# Changing an antibody Fv against a MerR-type HTH protein

The target is an HTH merR-type domain-containing protein from Bacillales: MESKVMSIGVVCELTGLTERQIRYYEERKLIFPERTKGGNRRYSFEDVKIIQEIHQKMQEGFNTFELKELNKTKKQRCTPIFR

The starting binder is an antibody Fv: VH: QVQLVQSGAEVKKPGASVKVSCKASGYDFDDSWMHWVRQAPGQGLEWMGRINPIFNIIKYAPRLQDRVTMTRDTSTSTVYMELSSLRSEDTAVYYCARSYDEDNVYWGQGTTVTVSS VL: DVVMTQSPLSLPVTLGQPASISCKSSQSLLTSDGKSRLNWFQQRPGQSPRRLIYWTSNRVSGVPDRFSGSGSGTDFTLKISRVEAEDVGVYYCMQSGPDADTFGQGTRLEIK

Predicted structure:
Amino acid sequence: MESKVMSIGVVCELTGLTERQIRYYEERKLIFPERTKGGNRRYSFEDVKIIQEIHQKMQEGFNTFELKELNKTKKQRCTPIFR
Amino acid sequence: QVQLVQSGAEVKKPGASVKVSCKASGYDFDDSWMHWVRQAPGQGLEWMGRINPIFNIIKYAPRLQDRVTMTRDTSTSTVYMELSSLRSEDTAVYYCARSYDEDNVYWGQGTTVTVSS
Amino acid sequence: DVVMTQSPLSLPVTLGQPASISCKSSQSLLTSDGKSRLNWFQQRPGQSPRRLIYWTSNRVSGVPDRFSGSGSGTDFTLKISRVEAEDVGVYYCMQSGPDADTFGQGTRLEIK
């Protein structure tokens, strides 16, 4: 689909978020960057869109617990027949 | 155990300001929202605003946005609500409240603020 | 501003009978995910409020199943299937919005 090639620094520039905020979303299992052999995070443009959606929901008064529950519902609706 | 402990009762004159604190214990600050809600004597609940202490995202009730300021100190796990230009109709019990998850809401004990001439 | 309007404002009920409280919003409460962040709170005499229902119909853990919430968009209802003495208090709906939260005026439930 999309290659995960962007560093966290590039994602910060594109989203306006801090590295700590982006890592917090990973810690909460809302995003899943790939790792290089040196342990560095890599992101795709789809990851940037997801991060922007997460941050918009935070601005609207959601917390990460609520966002995880919404993600579970979306995944179930997308693949109910094949799972 | 999660606890929210608020500062003590205040008596103020019209035109003054009041600053109420809400100290959280039993957890480190997370991305839960801290709300301020007040209740005038014999009246219903009025939402004043919310703060996300980790992200410092703040929203104020439009009726109060000119007079209310919310801040936090992450090192002491404390949030603050300051209301300026006090009027007699600001006499109320002021609550902080935290949503731990979708189920639980934890309330502070309330802080009585009396505004009298 | 989103205005939340409750009815009735006073609700005397006989023990064991059902009760129903309406809450209407001045604007649709549907979020982009198709759900409405509408909460119901109970405030017993002399106590802090407690949440009963979140996201319109989800019962908070430990809340008896005689409490149920329903509705969508602008019209919401809290029902108590069989009122008990401990249900006396004031009930508030509250919407959670992107810019502000808003309580209804409250409904005082009393035993006849």

Binder residues are marked HC (heavy chain) or LC (light chain), and unmarked residues belong to the target. Numbering is sequential along each chain and follows no antibody scheme.

The site includes a helical patch bearing Q21, Y24 and Y25, and a short loop, G61 to N63, with its flanking helices. M58, Q59 and E60 precede that loop, while T64, F65, E66 and L70 follow it.

All structures and binding outcomes here are computed, and none has been measured. Each trial is compared with the parent sequence, meaning the best design up to that point.

## Trial 1: HC K59→Q

Q: Is predicted binding worse or better with HC K59→Q?

A: Neither; it is about the same. The CDR-H2 lysine only grazes target Q59, whereas glutamine hydrogen-bonds to that residue's backbone. The new bond brings no evident advantage, and the change is not kept.

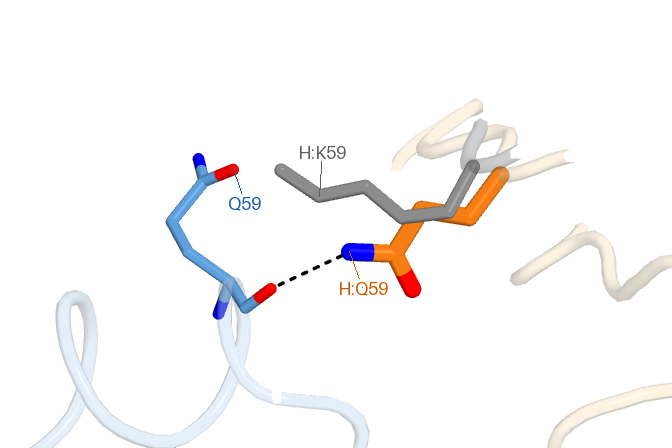
HC K59→Q beside target Q59, with the old side chain gray, the new one orange and the target blue. Only one of the repeated predictions is pictured each time, with dashes for its possible hydrogen bonds; the text follows the consensus of the predictions, so the two can differ.

## Trial 2: HC R50→L / LC R37→E / LC P98→L

Q: Could HC R50→L / LC R37→E / LC P98→L weaken the interaction?

A: Yes, it is predicted to be far weaker. In the parent sequence, HC R50 brushes Q59 to G61, and LC P98 rests against E60. LC R37, in CDR-L1, hydrogen-bonds to the G61 backbone, lies against F62 and forms a salt bridge with E66.

The variant cannot be placed reliably and is dropped. Glutamate near E66 could be repelled, but no single change can be blamed.

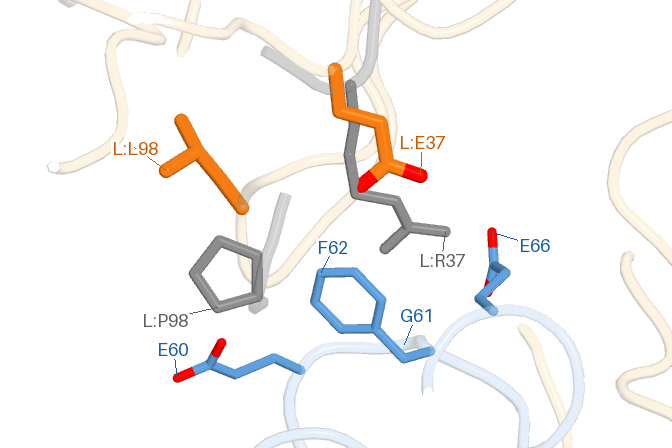
LC R37→E / LC P98→L, overlaid on the parent pose near E60, G61, F62 and E66.

## Trial 3: LC R37→L

Q: Is modelled binding lower or higher after LC R37→L?

A: Lower. Leucine keeps the F62 contact but can form neither the G61 hydrogen bond nor the E66 salt bridge. Elsewhere, LC W55 reaches E69, and HC E102 comes close to that same negative charge. The lost bonds and added repulsion may together explain the cost in this setting. Arginine stays.

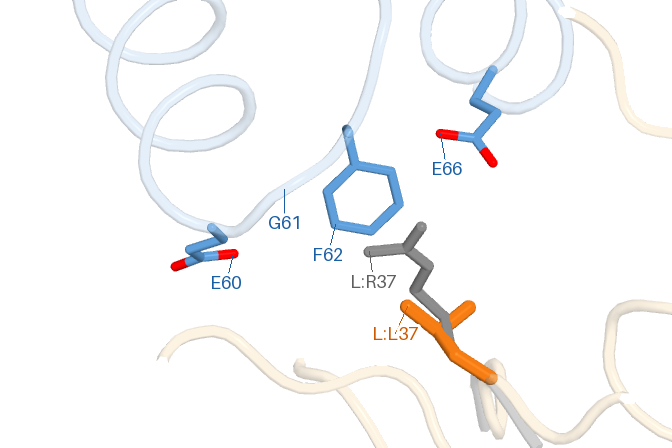
LC R37→L with E60, G61, F62 and E66.

## Trial 4: HC W33→V / HC K59→Q / LC D33→W

Q: Does HC W33→V / HC K59→Q / LC D33→W gain or lose affinity?

A: It loses predicted affinity. HC W33, in CDR-H1, hydrogen-bonds to the backbone of G61 and F62, while neither the valine nor the new glutamine makes a lasting contact. LC position 33 trades L70 for K57 and F62. The binder shifts, and HC D31 loses its bonds to T64.

Removing the tryptophan from the target loop is a plausible cause, though it is not tested alone. The set is discarded.

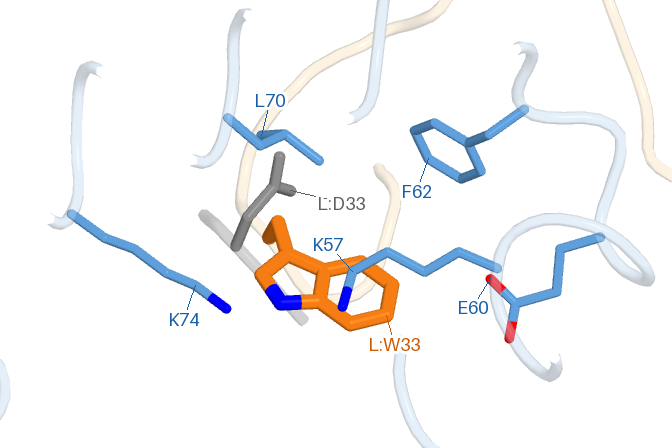
LC D33→W with K57, E60, F62, L70 and K74.

## Trial 5: LC W55→V

Q: If we swap in LC W55→V, does the binder hold on any differently?

A: Yes, its expected hold is weaker. This CDR-L2 tryptophan lies against E66 and L70, a surface that valine is probably too small to cover. The variant's pose is uncertain, so its contacts cannot confirm this. Tryptophan is retained.

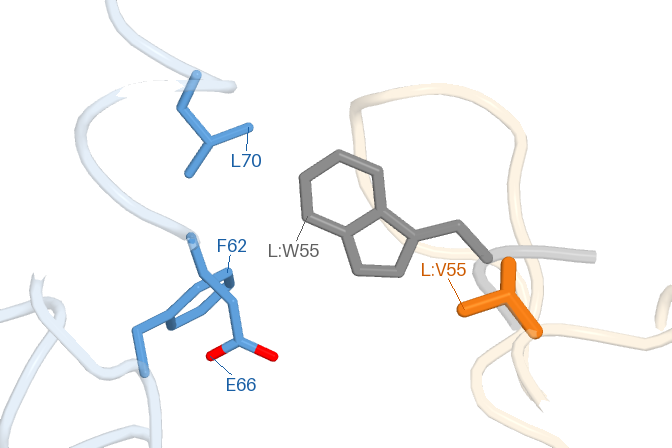
LC W55→V with F62, E66 and L70.

## Trial 6: HC K59→S

Q: Is binding worse or better with HC K59→S?

A: Neither; the prediction hardly moves. Serine gives up the lysine's glancing contact with target Q59, which suggests that the contact contributes little. The parent sequence stands.

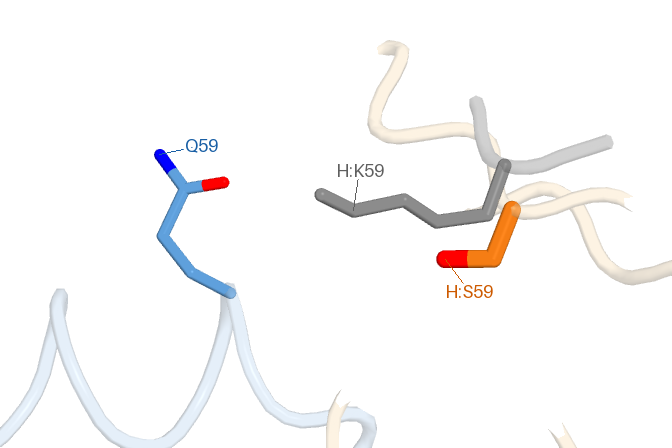
HC K59→S beside target Q59.

## Trial 7: HC I57→T / HC K59→N / HC E102→N

Q: Could HC I57→T / HC K59→N / HC E102→N weaken the interaction?

A: Unlikely; it is predicted to stay similar. Threonine loses the isoleucine's packing against M58 and Q59, and HC N59 finds no stable partner. In CDR-H3, HC E102 presses on F65 and the like-charged E66, while neutral asparagine only skims them. HC Y100 gains hydrogen bonds to R28 and N63. Gains and losses may cancel, and nothing is carried forward.

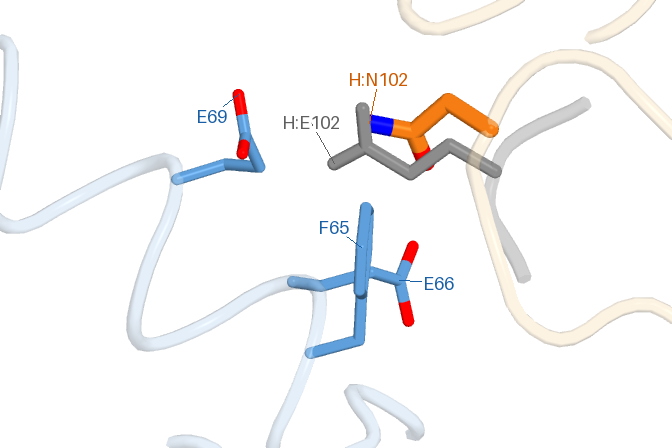
HC E102→N with F65, E66 and E69.

## Trial 8: HC F55→I / LC T31→H / LC R37→N

Q: Is computed binding lower or higher after HC F55→I / LC T31→H / LC R37→N?

A: Lower. The ring of HC F55, in CDR-H2, nestles among Q21, Y24, Y25 and M58. LC R37 engages G61, F62 and E66, while LC T31 has no regular contact.

No dependable pose emerges for the variant. Lost aromatic packing or the missing positive charge could matter, but their effects cannot be separated. The parent sequence stays.

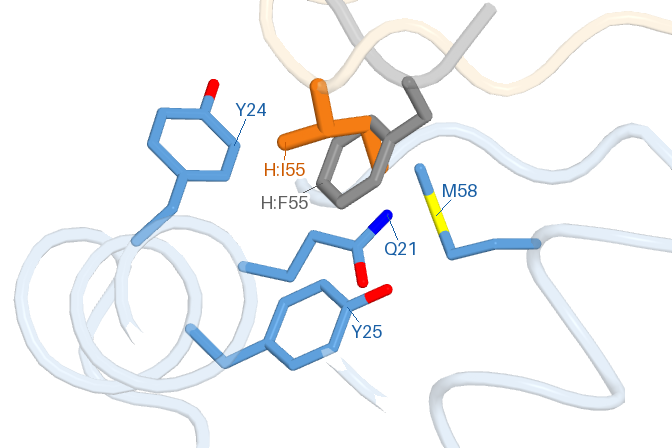
HC F55→I with Q21, Y24, Y25 and M58.

## Trial 9: HC M34→I

Q: Does HC M34→I gain or lose affinity?

A: It gains predicted affinity. Neither side chain at this CDR-H1 position keeps contact with the target, so the effect is probably indirect, perhaps through the branched isoleucine reseating the loop. HC W33 now meets N63, HC I54 meets Y24 and HC F55 meets H55, while HC D31 loses packing against Y24, N63 and T64. The change enters the parent sequence.

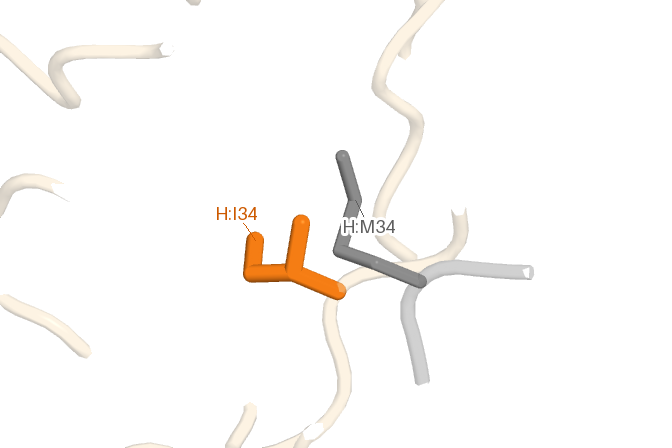
HC M34→I, with no target residue near enough to draw.

## Trial 10: HC Y100→G

Q: If we swap in HC Y100→G, does the binder hold on any differently?

A: Yes, it is predicted to hold on far better. The CDR-H3 tyrosine makes only faint contact with N63 and F65, whereas glycine hydrogen-bonds to N63 through its backbone. Less bulk and more backbone freedom may let the loop settle against the target. The bond alone is unlikely to explain the gain, since tyrosine also forms it in trial 7. Glycine is carried forward.

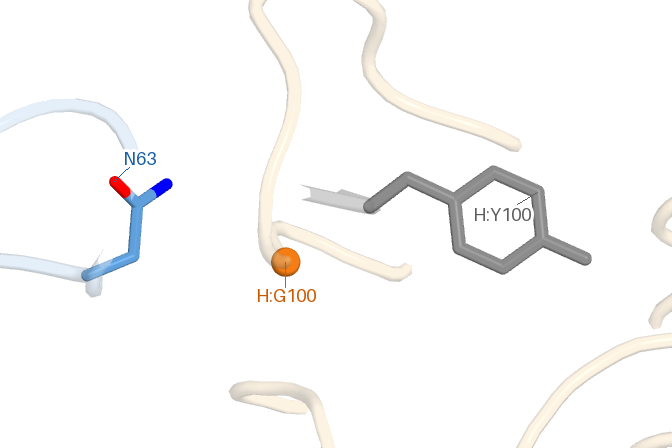
HC Y100→G beside N63.

## Trial 11: HC D103→F

Q: Is predicted binding worse or better with HC D103→F?

A: Worse. The CDR-H3 aspartate sits against F65, and phenylalanine reaches both F65 and E66. HC D31 gains contacts with N63 and T64, but HC W33 loses M58 and N63, and HC I54 loses Y24. Accommodating the ring may cost more useful packing elsewhere. Aspartate stays.

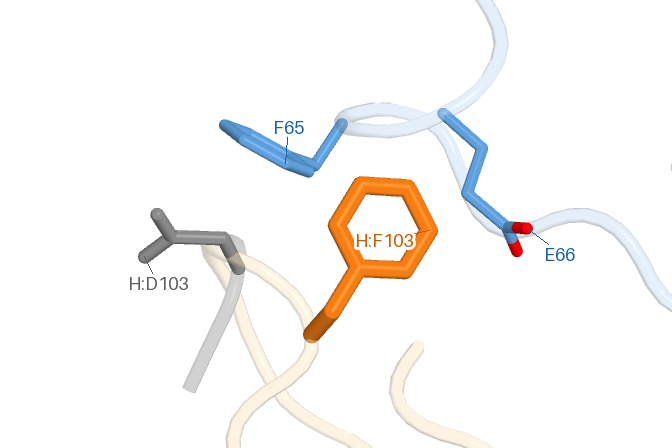
HC D103→F with F65 and E66.

## Trial 12: HC S32→G / HC I54→L / LC A100→S

Q: Could HC S32→G / HC I54→L / LC A100→S weaken the interaction?

A: Unlikely; the set is expected to strengthen it. Leucine in CDR-H2 keeps the isoleucine's backbone bond to Q21 and its contact with Y24, and adds packing against Q21. HC position 32 still just brushes Y24, and LC position 100 still has no settled contact.

HC D28 gains a salt bridge with R20, though it also nears the negative E27. A closer fit along this helix may explain the gain, but no change can be credited alone. All three join the parent sequence.

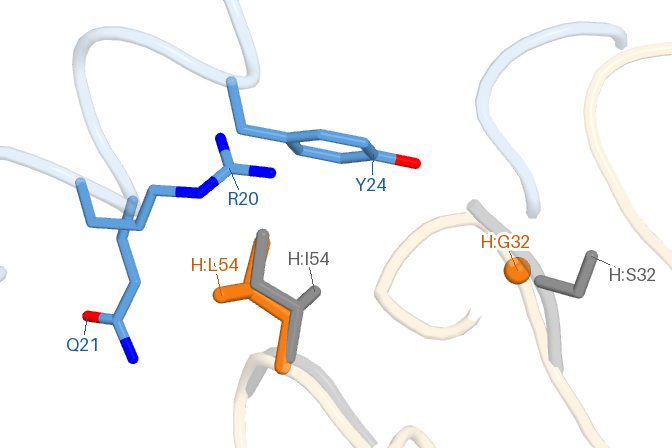
HC S32→G / HC I54→L with R20, Q21 and Y24.

## Trial 13: LC P98→A

Q: Is modelled binding lower or higher after LC P98→A?

A: Neither; it is essentially the same. Alanine loses the CDR-L3 proline's contact with E60, while HC R50 settles against G61. The lost contact may be minor or compensated. Proline is retained.

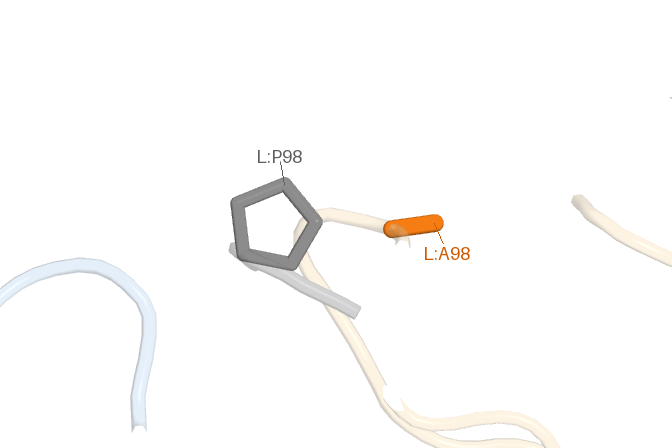
LC P98→A, with the parent binder overlaid on the new pose and no target residue close enough to show.

## Trial 14: HC N52→D

Q: Does HC N52→D gain or lose affinity?

A: Neither; predicted affinity is about the same. Both CDR-H2 side chains only graze M58, and the added charge finds no partner. LC K35 picks up L70 as HC W33 lets go of M58. The change is not kept.

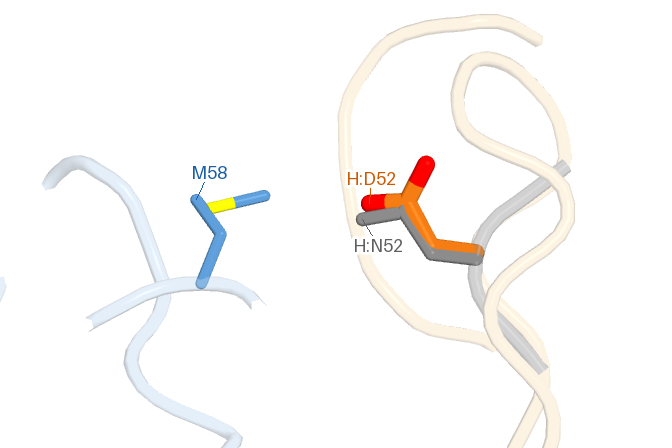
HC N52→D beside M58.

## Trial 15: HC D31→H / HC N52→V / LC R37→A

Q: With HC D31→H / HC N52→V / LC R37→A, does the binder hold on any differently?

A: Yes, its computed hold is far weaker. HC D31, in CDR-H1, has a hydrogen bond to Y24 and a salt bridge with R28. Histidine loses both, though it still touches Y24 and bonds to E27. Valine, like asparagine, skims M58, and alanine loses all the contacts of LC R37.

HC W33 also loses its bond to the F62 backbone, and HC I57 leaves M58 and Q59. Disturbing several patches at once probably accounts for the large drop. The set is discarded.

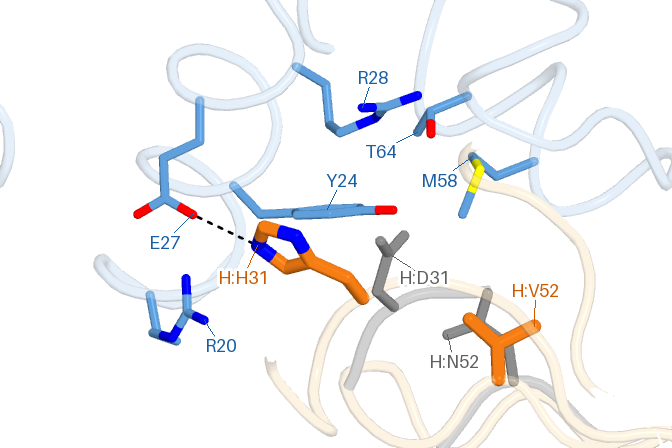
HC D31→H / HC N52→V with R20, Y24, E27, R28, M58 and T64.

## Trial 16: LC R37→L

Q: Is binding worse or better with LC R37→L in the current parent sequence?

A: Neither; it is predicted to be about the same. Leucine again keeps F62 and loses the G61 and E66 bonds. This time HC W33 bonds to the G61 backbone, LC K35 bonds to T73, and LC W55 gains F62 while losing its hydrogen bond to E66. These adjustments may absorb the cost seen in trial 3. Arginine stays.

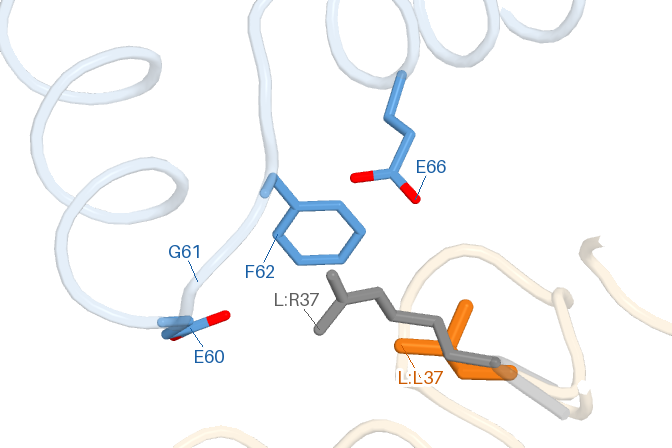
LC R37→L with E60, G61, F62 and E66.

## Trial 17: HC D30→Y

Q: Could HC D30→Y weaken the interaction?

A: Unlikely; it is expected to stay similar. The CDR-H1 aspartate forms a salt bridge with R20, whereas tyrosine lightly touches R20 and Y24. The bridge may be dispensable because HC D28 also pairs with R20. The parent sequence stands.

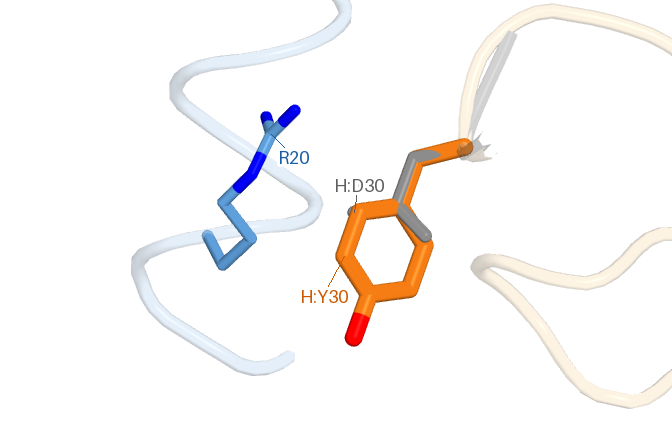
HC D30→Y beside R20.

## The resulting design

The best design carries HC S32→G / HC M34→I / HC I54→L / HC Y100→G / LC A100→S. It is predicted to bind far better than the start, with a confidently modelled interface.

Its sequence is: VH: QVQLVQSGAEVKKPGASVKVSCKASGYDFDDGWIHWVRQAPGQGLEWMGRINPLFNIIKYAPRLQDRVTMTRDTSTSTVYMELSSLRSEDTAVYYCARSGDEDNVYWGQGTTVTVSS VL: DVVMTQSPLSLPVTLGQPASISCKSSQSLLTSDGKSRLNWFQQRPGQSPRRLIYWTSNRVSGVPDRFSGSGSGTDFTLKISRVEAEDVGVYYCMQSGPDSDTFGQGTRLEIK

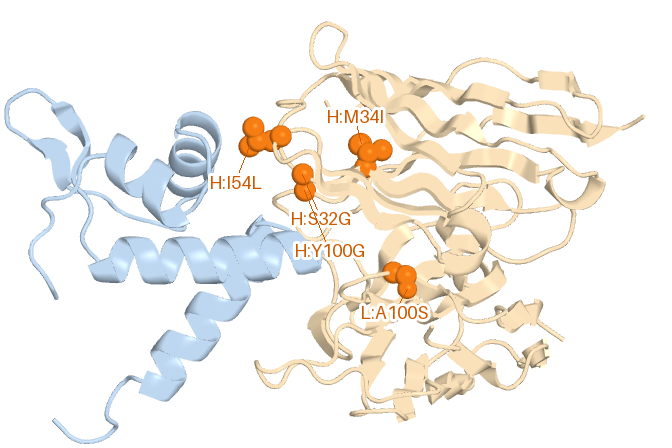
The final complex, with the target pale blue, the binder pale orange and side chains that differ from the start as orange spheres.

## What this target wants from a binder

The predictions favor large aromatic side chains at the main contacts: HC W33 on the G61 to N63 loop, HC F55 among Y24, Y25 and M58, and LC W55 against E66 and L70. Only LC W55 is tested alone.

They also favor glycine at HC 100, with its backbone against N63, and isoleucine at HC 34, behind the interface. Leucine at HC 54, against Q21 and Y24, is favored together with HC G32 and LC S100.

In the best model, heavy-chain aspartates pair with R20, R28 and K68, and LC R37 pairs with E66. Arginine is the safer choice at LC 37, although leucine matches it in the later parent sequence. HC 30, HC 52, HC 59 and LC 98 tolerate the single changes tried.

The predictions argue against shrinking LC W55 to valine, placing phenylalanine at HC 103, or removing the charged partners of R28 and E66 in one set of changes.